Designing a minibinder against a Halobacteriales DNA protection protein

A protein surface that mixes leucines with charged and polar side chains poses a chemical problem. A binder gains by covering the greasy parts, but any polar group it strips of water needs a new partner. Here that surface is a mostly helical site on a DNA starvation/stationary phase protection protein from Halobacteriales, and the binder is a 69-residue miniprotein.

Target sequence: MSQQRQVLQQAGTVEENAVRFDVEKAEQVVQALNLDLAASVVLSHQLRKHRWSVAGPQSRELGHFLGEAAAEADRHTDALARRIHEIGGVPLSSPAAFERHSPVPFEGEDVYDVRTSLENDLEAYGDCIESVSSHIELAESLGDHATGHLLRDHLADLERRASAIDGLLAGDSLTDR

Starting binder sequence: SDEADRILDRYGVRLLIPPFHPNGIELALVRLDGELIAYVVAERDPDVDPDEQFVALVREQVEKFAAKR

In silico complex, binder last:
């Protein structure tokens, strides 16, 4: 028996879909959603990384905040992948693809103090917000209102988190650890 | 850049979204009536000035669009 696995759909291709969305337009939306998918993966990983080393007087509360934020980014990842599949595309799935395509760069392995970690998180949320906002415009220009709705829900979540981080940074309660 | 703006004006198109992000360029061109005529995602070329890379992408896409007419 051959060891070669059967490929049902090559990465980077878009096939006909059951939601009656034009394939050429779906190709464009899939490209954009894969960027947001990669960004959500990077964001979730960065938030989780910062949770590992958080310390100081608010460490329990910040650990909980960062954990919930990372879980939210993971849910965005899954929702984006499902939408890409629904419109006939192939979601990105490899670490190398996420690093190459993400509008949010990976932070790396260095450990930062709490304030710097939250500042880096706020910057990453800003990058996601800009990317998602642009892709709402693209989806609407292509008549993809369901993707536009999905991205608006994600945008609201991202803005709420960014605002919360900004509030934490404005307080005097953060200490260097 | 001024050169990208002149090309866009010549072909009657505009940018739908801001084109730059840390790892690359997204080019979304629309006609003045709102019709999307091109969407291209390109990785950053570290050997090329980002503005020059952007101008080259704009020129390529508008010429492709014009050639199909």
């Amino acid at each position: 028996m051959s060891q070669q696995r059967q490929v049902l759909q090559q990465a980077g291709t878009v096939e006909e879909n059951a939601v009656r969305f034009d394939v050429e337009k779906a190709e464009q939306v899939v490209q954009a959603l894969n960027l947001d998918l990669a960004a959500s993966v990077v964001l979730s990983h960065q938030l989780r990384k910062h949770r590992w080393s958080v310390a100081g007087p608010q460490s329990r509360e910040l650990g909980h905040f960062l954990g919930e934020a990372a879980a939210e980014a993971d849910r965005h990842t899954d929702a984006l992948a499902r939408r890409i599949h629904e419109i006939g595309g192939v979601p990105l799935s490899s670490p190398a693809a996420f690093e190459r395509h993400s509008p949010v760069p990976f932070e790396g392995e260095d450990v930062y103090d709490v304030r710097t970690s939250l500042e880096n998180d706020l910057e990453a949320y800003g990058d996601c917000i800009e990317s998602v906002s642009s892709h709402i415009e693209l989806a609407e220009s292509l008549g993809d209102h369901a993707t536009g709705h999905l991205l608006r829900d994600h945008l609201a979540d991202l803005e709420r988190r960014a605002s919360a981080i900004d509030g934490l940074l404005a307080g005097d309660s953060l200490t260097d650890r | 850049s001024d050169e990208a703006d002149r090309i866009l004006d010549r072909y009657g198109v505009r940018l739908l979204i801001p084109p730059f992000h840390p790892n690359g360029i997204e080019l979304a061109l629309v006609r003045l009536d709102g019709e999307l005529i091109a969407y291209v995602v390109a990785e950053r070329d570290p050997d090329v000035d980002p503005d020059e890379q952007f101008v080259a992408l704009v020129r390529e896409q508008v010429e492709k669009f014009a050639a199909k007419r």

All structures and binding outcomes here are computed, and none has been tested by experiment. The binder meets the target with three strands and their loops. A script chooses substitutions and makes them in the template, meaning the best design so far. They come in groups, so an outcome belongs to the whole group.

Design 1. N23H, E26L and E43D alter three polar contacts. The binder's loop residue N23 hydrogen bonds to the backbone of target S102. Its E26, on strand 2, lies against target L35 and H135 and hydrogen bonds to the histidine, while E43, on strand 3, forms a salt bridge with target R100. Grafting these substitutions onto the template greatly loosens its predicted grip. No reliable bound arrangement emerges, so there are no new contacts to inspect. Leucine cannot hydrogen bond to H135, which is one plausible cause. The starting design remains the template.

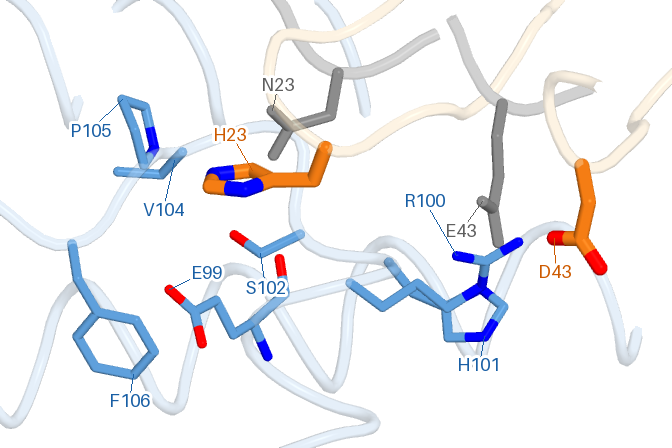
N23H and E43D are shown near target R100, H101 and S102, with old side chains in gray, new ones in orange and target residues in blue. Here and below, any dashes link polar atoms that lie close in one sampled model; the text goes by what most predictions agree on, which may be fewer bonds.

Design 2. The substitutions are P19R, N23Y and L36N. Binder P19, on strand 1, has no consistent contact, N23 bonds to the target's S102 backbone, and the loop residue L36 rests on target L138 and L142. When these are introduced, predicted binding improves. R19 lies along target E130 and S131, hydrogen bonding to the E130 backbone and to S134. Y23 settles against target E99 and R100, and N36 bonds to target Q28 while touching S141 and L142. Binder Y39 adds contact with target Q31, though L16, E26 and E43 each give up some packing. Arginine's reach and its hydrogen bond donors probably help by engaging a new stretch of helix, but the credit is shared. This design becomes the template.

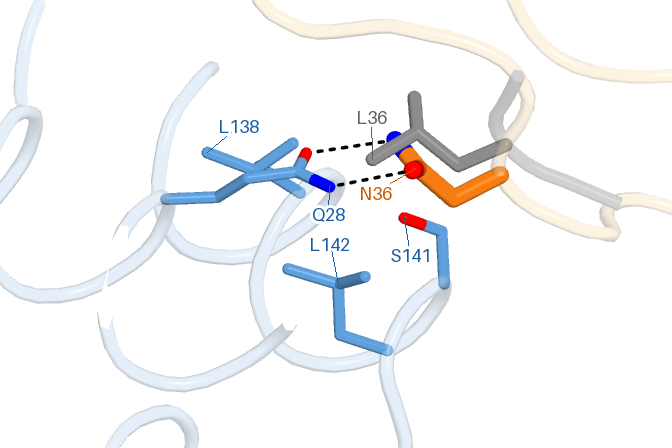
L36N is shown with target Q28, L138, S141 and L142.

Design 3. L16Y, P22Q and V30Q fall on strand 1, a loop and strand 2. Binder L16 lies against target E137, P22 rests on target P103 and P105, and V30 only grazes target S141. The modelled interface is likely worse than the template's. Y16 does add contact with target L138 and a hydrogen bond to S141. However, Q22 keeps only a faint touch on P105, Q30 finds no lasting partner, and binder Y23 and N36 slip off target E99 and S141, respectively. The scattered losses seem to outweigh the local gain, and the template stays.

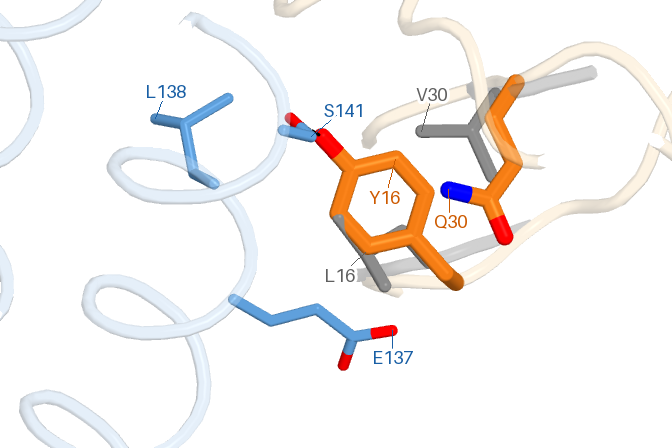
L16Y and V30Q are shown with target E137, L138 and S141.

Design 4. This design combines R19S, P22A and Y39F. Binder R19 bonds to target E130 and S134, P22 meets the two target prolines, and Y39, on strand 3, covers target Q28, Q31, A32 and L138. The predicted result for binding is a large loss relative to the template. S19 hardly reaches S134, A22 has no stable contact, and binder Y23 leaves target E99. F39 retains the tyrosine's packing and makes a backbone hydrogen bond to Q28. Serine's inability to span the gap that arginine bridges is the most visible explanation, though the other two substitutions may contribute.

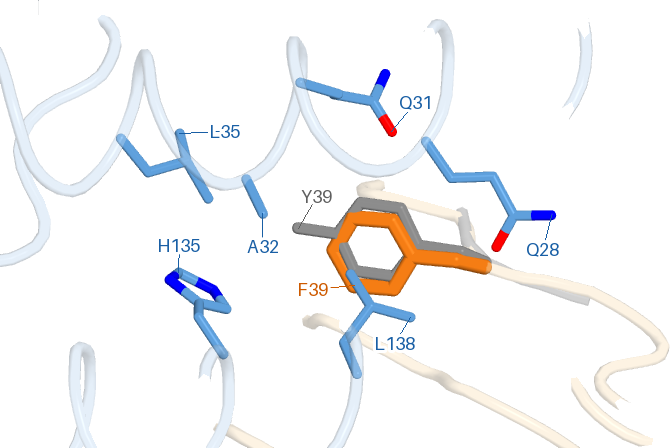
Y39F is shown with target Q28, Q31, A32 and L138.

Design 5. G34A, Y39F and V41T are made in the same template. The binder's loop residue G34 brushes target S141, Y39 covers the patch around target A32, and V41 sits against target Q31 and L35. Grafting them in is expected to weaken the grip sharply. A34 has no consistent contact and T41 only skims its partners, while F39 keeps its packing and adds backbone bonds to Q28 and Q31. Binder L16 and I37 gain contacts, but P22, Y23 and N36 each lose one. Threonine puts a hydroxyl where valine offers a methyl group, which may suit the apolar L35 poorly.

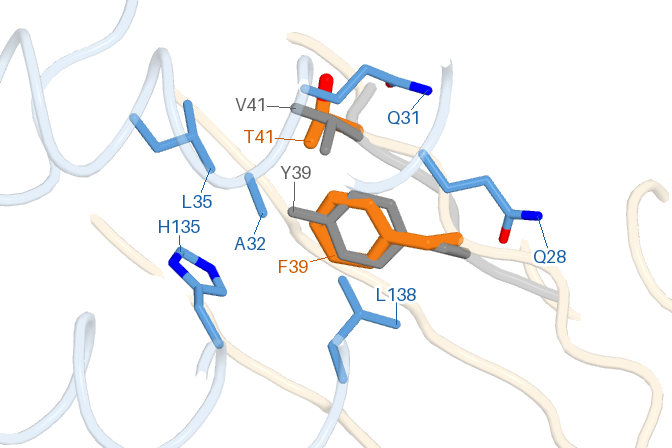
Y39F and V41T are shown with target Q28, Q31, A32 and L35.

Design 6. The substitutions are P22G, A38L and Y39F. Binder P22 rests on target P103 and P105, A38 just touches target Q28, and Y39 lies over the Q28 to A32 patch and L138. With these in place, computed binding declines steeply. G22 loses the proline contacts, L38 still only grazes Q28, and F39 packs as before, again with a backbone bond to Q28. Binder N36 loses all its partners, with I37 taking over target S141 and L142. All three designs containing Y39F fare badly, so the hydroxyl may matter, but the ring's contacts do not show why and the substitution is never made alone.

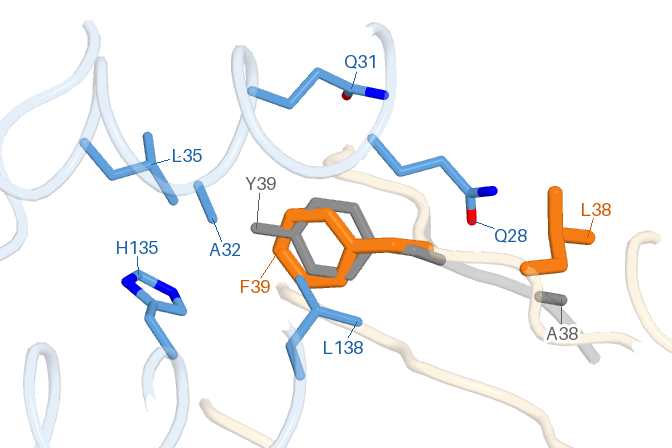
Y39F and A38L are shown with target Q28, Q31, A32 and L138.

Design 7. R19S, Y23K and E26T span the middle of the interface. Binder R19 bonds to target E130 and S134, Y23 lies against target E99 and R100, and E26 touches target L35 while bonding to H135. The predicted interface is likely far worse than the template's, and no trustworthy complex is found. Serine and threonine can both hydrogen bond, but they are probably too short to reach the same partners. Lysine also brings positive charge close to R100.

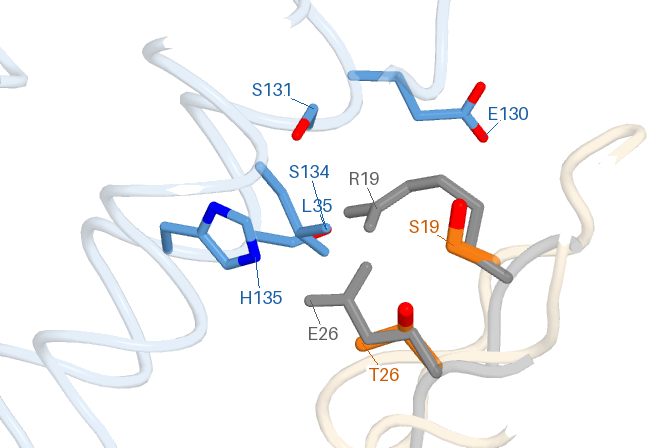
R19S and E26T are shown with target L35, E130, S131, S134 and H135.

Design 8. L16H, I17L and A38K affect strands 1 and 3. Binder L16 sits against target E137, I17 against target S134, and A38 at the edge of target Q28. Binding is predicted to suffer a large loss. H16 makes only slight contact with E137, L17 shifts from S134 to E137 and L138, and K38 still does no more than brush Q28. Binder Y39 gains a backbone bond to Q28, but N36 loses all its contacts. Even an exchange between isomers can move a contact, and these shifts suggest that the binder is seated differently.

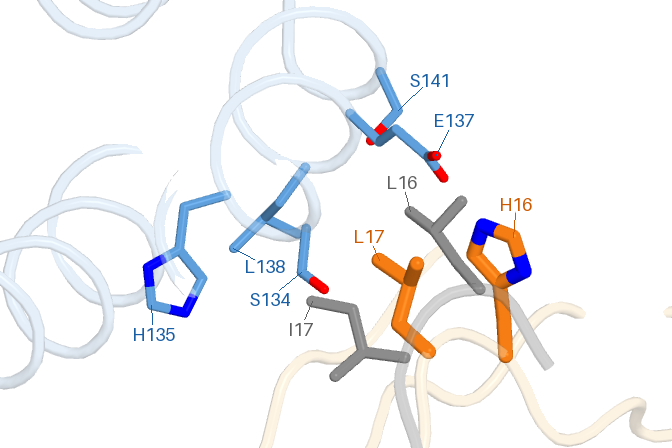
I17L and L16H are shown with target S134, E137 and L138.

Design 9. The substitutions are R19Y, E26S and V41H. Binder R19 bonds to the target helix at E130 and S134, E26 bonds to target H135, and V41 meets target Q31 and L35. Grafting these onto the template greatly loosens its modelled grip, leaving no dependable placement. Tyrosine is large but lacks arginine's several donors, serine probably falls short of H135, and histidine may crowd the valine's position. Any of these could be responsible.

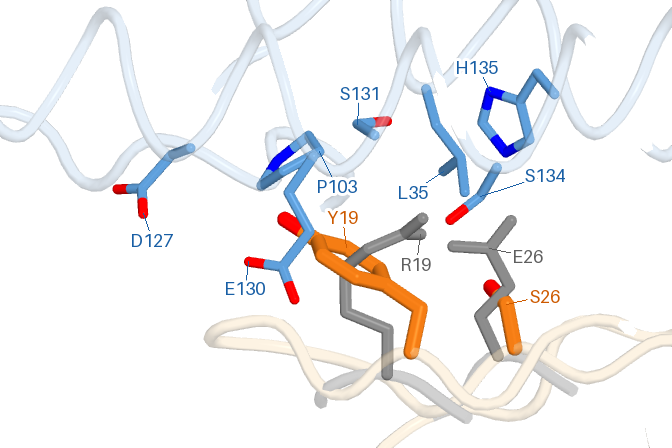
R19Y and E26S are shown with target L35, E130, S131, S134 and H135.

Design 10. I17L, E26F and G34F put hydrophobic side chains at three positions. Binder I17 contacts target S134, E26 contacts target L35 and H135, and G34 lightly touches target S141. When they are introduced, predicted binding falls a long way, and the binder has no well-defined position on the target. Phenylalanine might cover L35, but it cannot replace the hydrogen bond to H135. A ring in place of the loop glycine could also strain the binder's backbone.

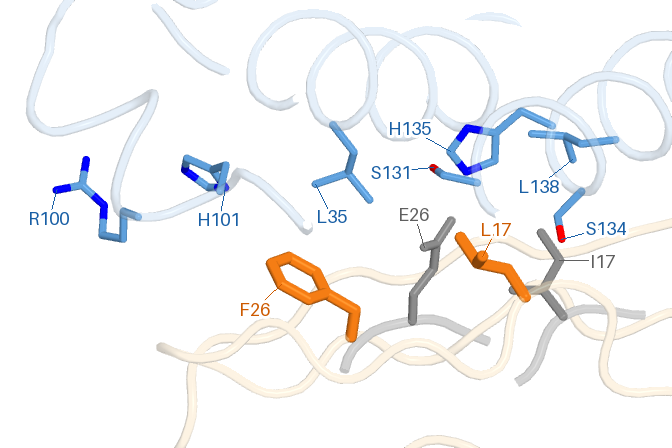
I17L and E26F are shown with target L35, S134, H135 and L138.

Design 11. L16K, I17V and H21D all lie on strand 1, where the original residues touch target E137, S134 and P103, respectively. The computed interface is likely much worse than the template's, with no convincing bound structure. Lysine might seem a natural partner for E137, but any such attraction fails to carry this combination. A possible reason is that all three substitutions reduce the strand's apolar or aromatic surface.

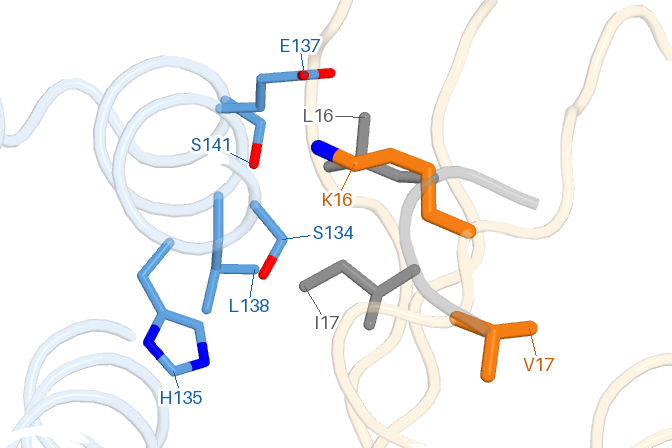
L16K and I17V are overlaid on the template's pose beside target S134, E137 and L138.

Design 12. E26M, Y39R and E43R involve strands 2 and 3. Binder E26 bonds to target H135, Y39 covers target A32, L138 and the nearby glutamines, and E43 lies just within reach of target R100. The predicted outcome for binding is a severe loss, and no credible complex results. Methionine has glutamate's reach without its carboxylate. R39 would place a charge on a partly apolar patch, and R43 would face another arginine, so each substitution has a plausible cost.

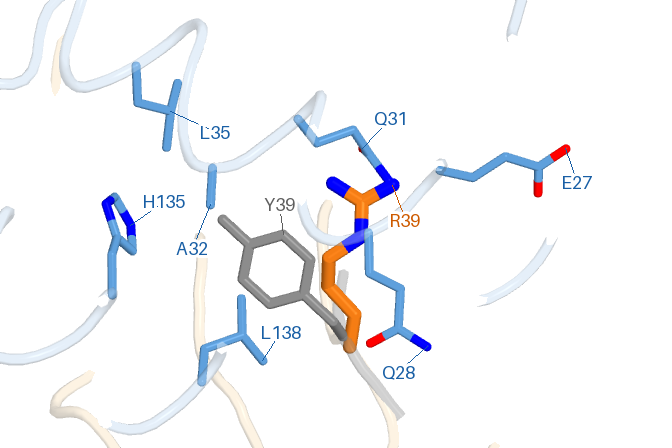
Y39R is overlaid on the template's pose beside target Q28, Q31, A32 and L138.

Design 13. The substitutions are H21N, G24L and I37V. Binder H21 rests on target P103, while G24, on strand 2, and I37, on strand 3, have no regular partners. Grafting them onto the template improves its predicted grip. N21 hydrogen bonds to the backbone of target R100 and S102, L24 lies against target H101, and V37 remains out of contact. Binder R14 gains a salt bridge with target E137, and L16 regains L138. P22 leaves both target prolines and N36 loses its bond to Q28, so those contacts appear dispensable. An amide suited to exposed backbone, together with new packing beside it, probably explains the gain. This design becomes the template.

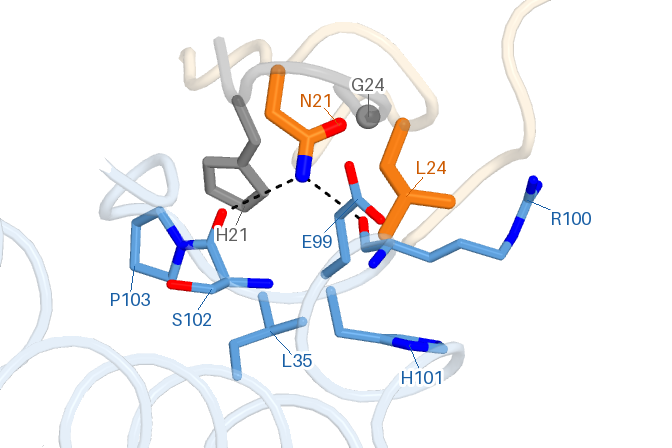
H21N and G24L are shown with target R100, H101, S102 and P103.

Design 14. L24W, E26L and G34Y are made in the new template. Binder L24 contacts target H101, E26 contacts target L35 and H135, and G34 skims target S141. With these introduced, modelled binding declines drastically, and no reliable arrangement is found. The two large rings may not fit, and the hydrogen bond to H135 is again impossible. Every design that replaces E26 has behaved this way, whether with leucine, threonine, serine, phenylalanine or methionine, although other substitutions always accompany the change.

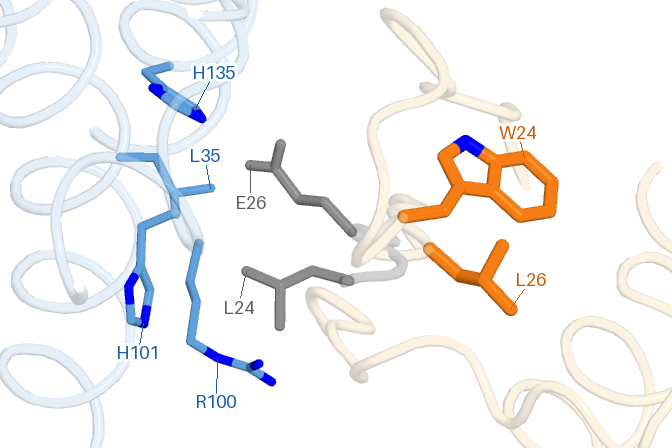
L24W and E26L are overlaid on the template's pose beside target L35, H101 and H135.

Design 15. This design carries P18A, L32Q and E43D. Binder P18 and L32 have no persistent target contacts, while E43 forms a salt bridge with target R100. The predicted interface is likely about equal to the template's. A18 and Q32 stay clear of the target, and D43 preserves the salt bridge. The shorter acid appears sufficient here, which suggests that the other substitutions drive the loss in design 1. The template is retained.

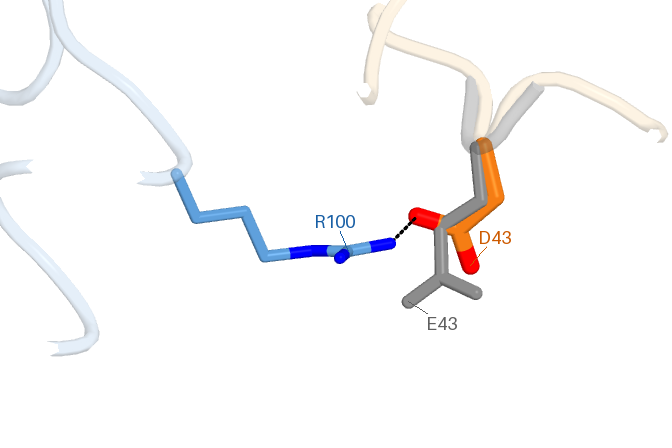
E43D is shown with target R100.

The best design overall is design 13, which carries P19R, H21N, N23Y, G24L, L36N and I37V. It ranks above the starting design, and its interface is predicted with confidence.

Final binder sequence: SDEADRILDRYGVRLLIPRFNPYLIELALVRLDGENVAYVVAERDPDVDPDEQFVALVREQVEKFAAKR

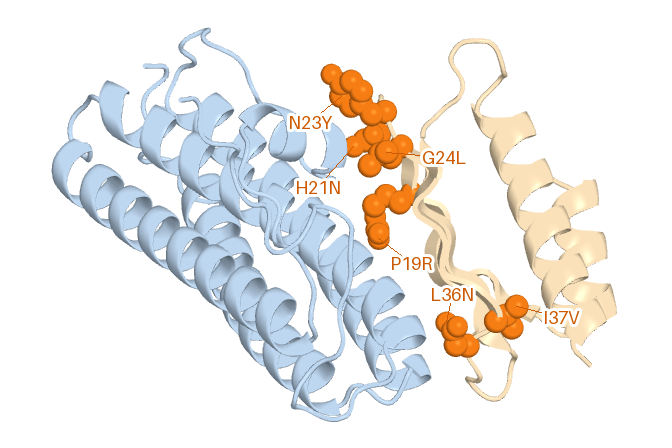
The final complex is shown with the target in pale blue, the binder in pale orange and the side chains that differ from the start as orange spheres.

The predictions favor a binder that combines well-placed hydrogen bonds with moderate packing. The most consistent signal is for glutamate at binder position 26, bonded to target H135 beside L35. Position 19 favors arginine, which reaches the target's E130 backbone and S134. Along the target's E99 to S102 stretch, the preferred set is asparagine at 21 for backbone bonds, tyrosine at 23 against E99 and R100, and leucine at 24 against H101. Either acid at 43 can pair with target R100.

Around these, the models favor leucine at binder position 16 and isoleucine at 17 against the helix bearing target S134, E137 and L138, with R14 pairing with E137. They also favor tyrosine at 39 over target Q28, Q31, A32 and L138, valine at 41 beside Q31, and asparagine at 36 against S141 and L142. They argue against replacing E26, shortening R19, making positions 16 or 41 more polar, altering Y39 or enlarging G34. Each of these preferences is inferred from substitutions made in groups.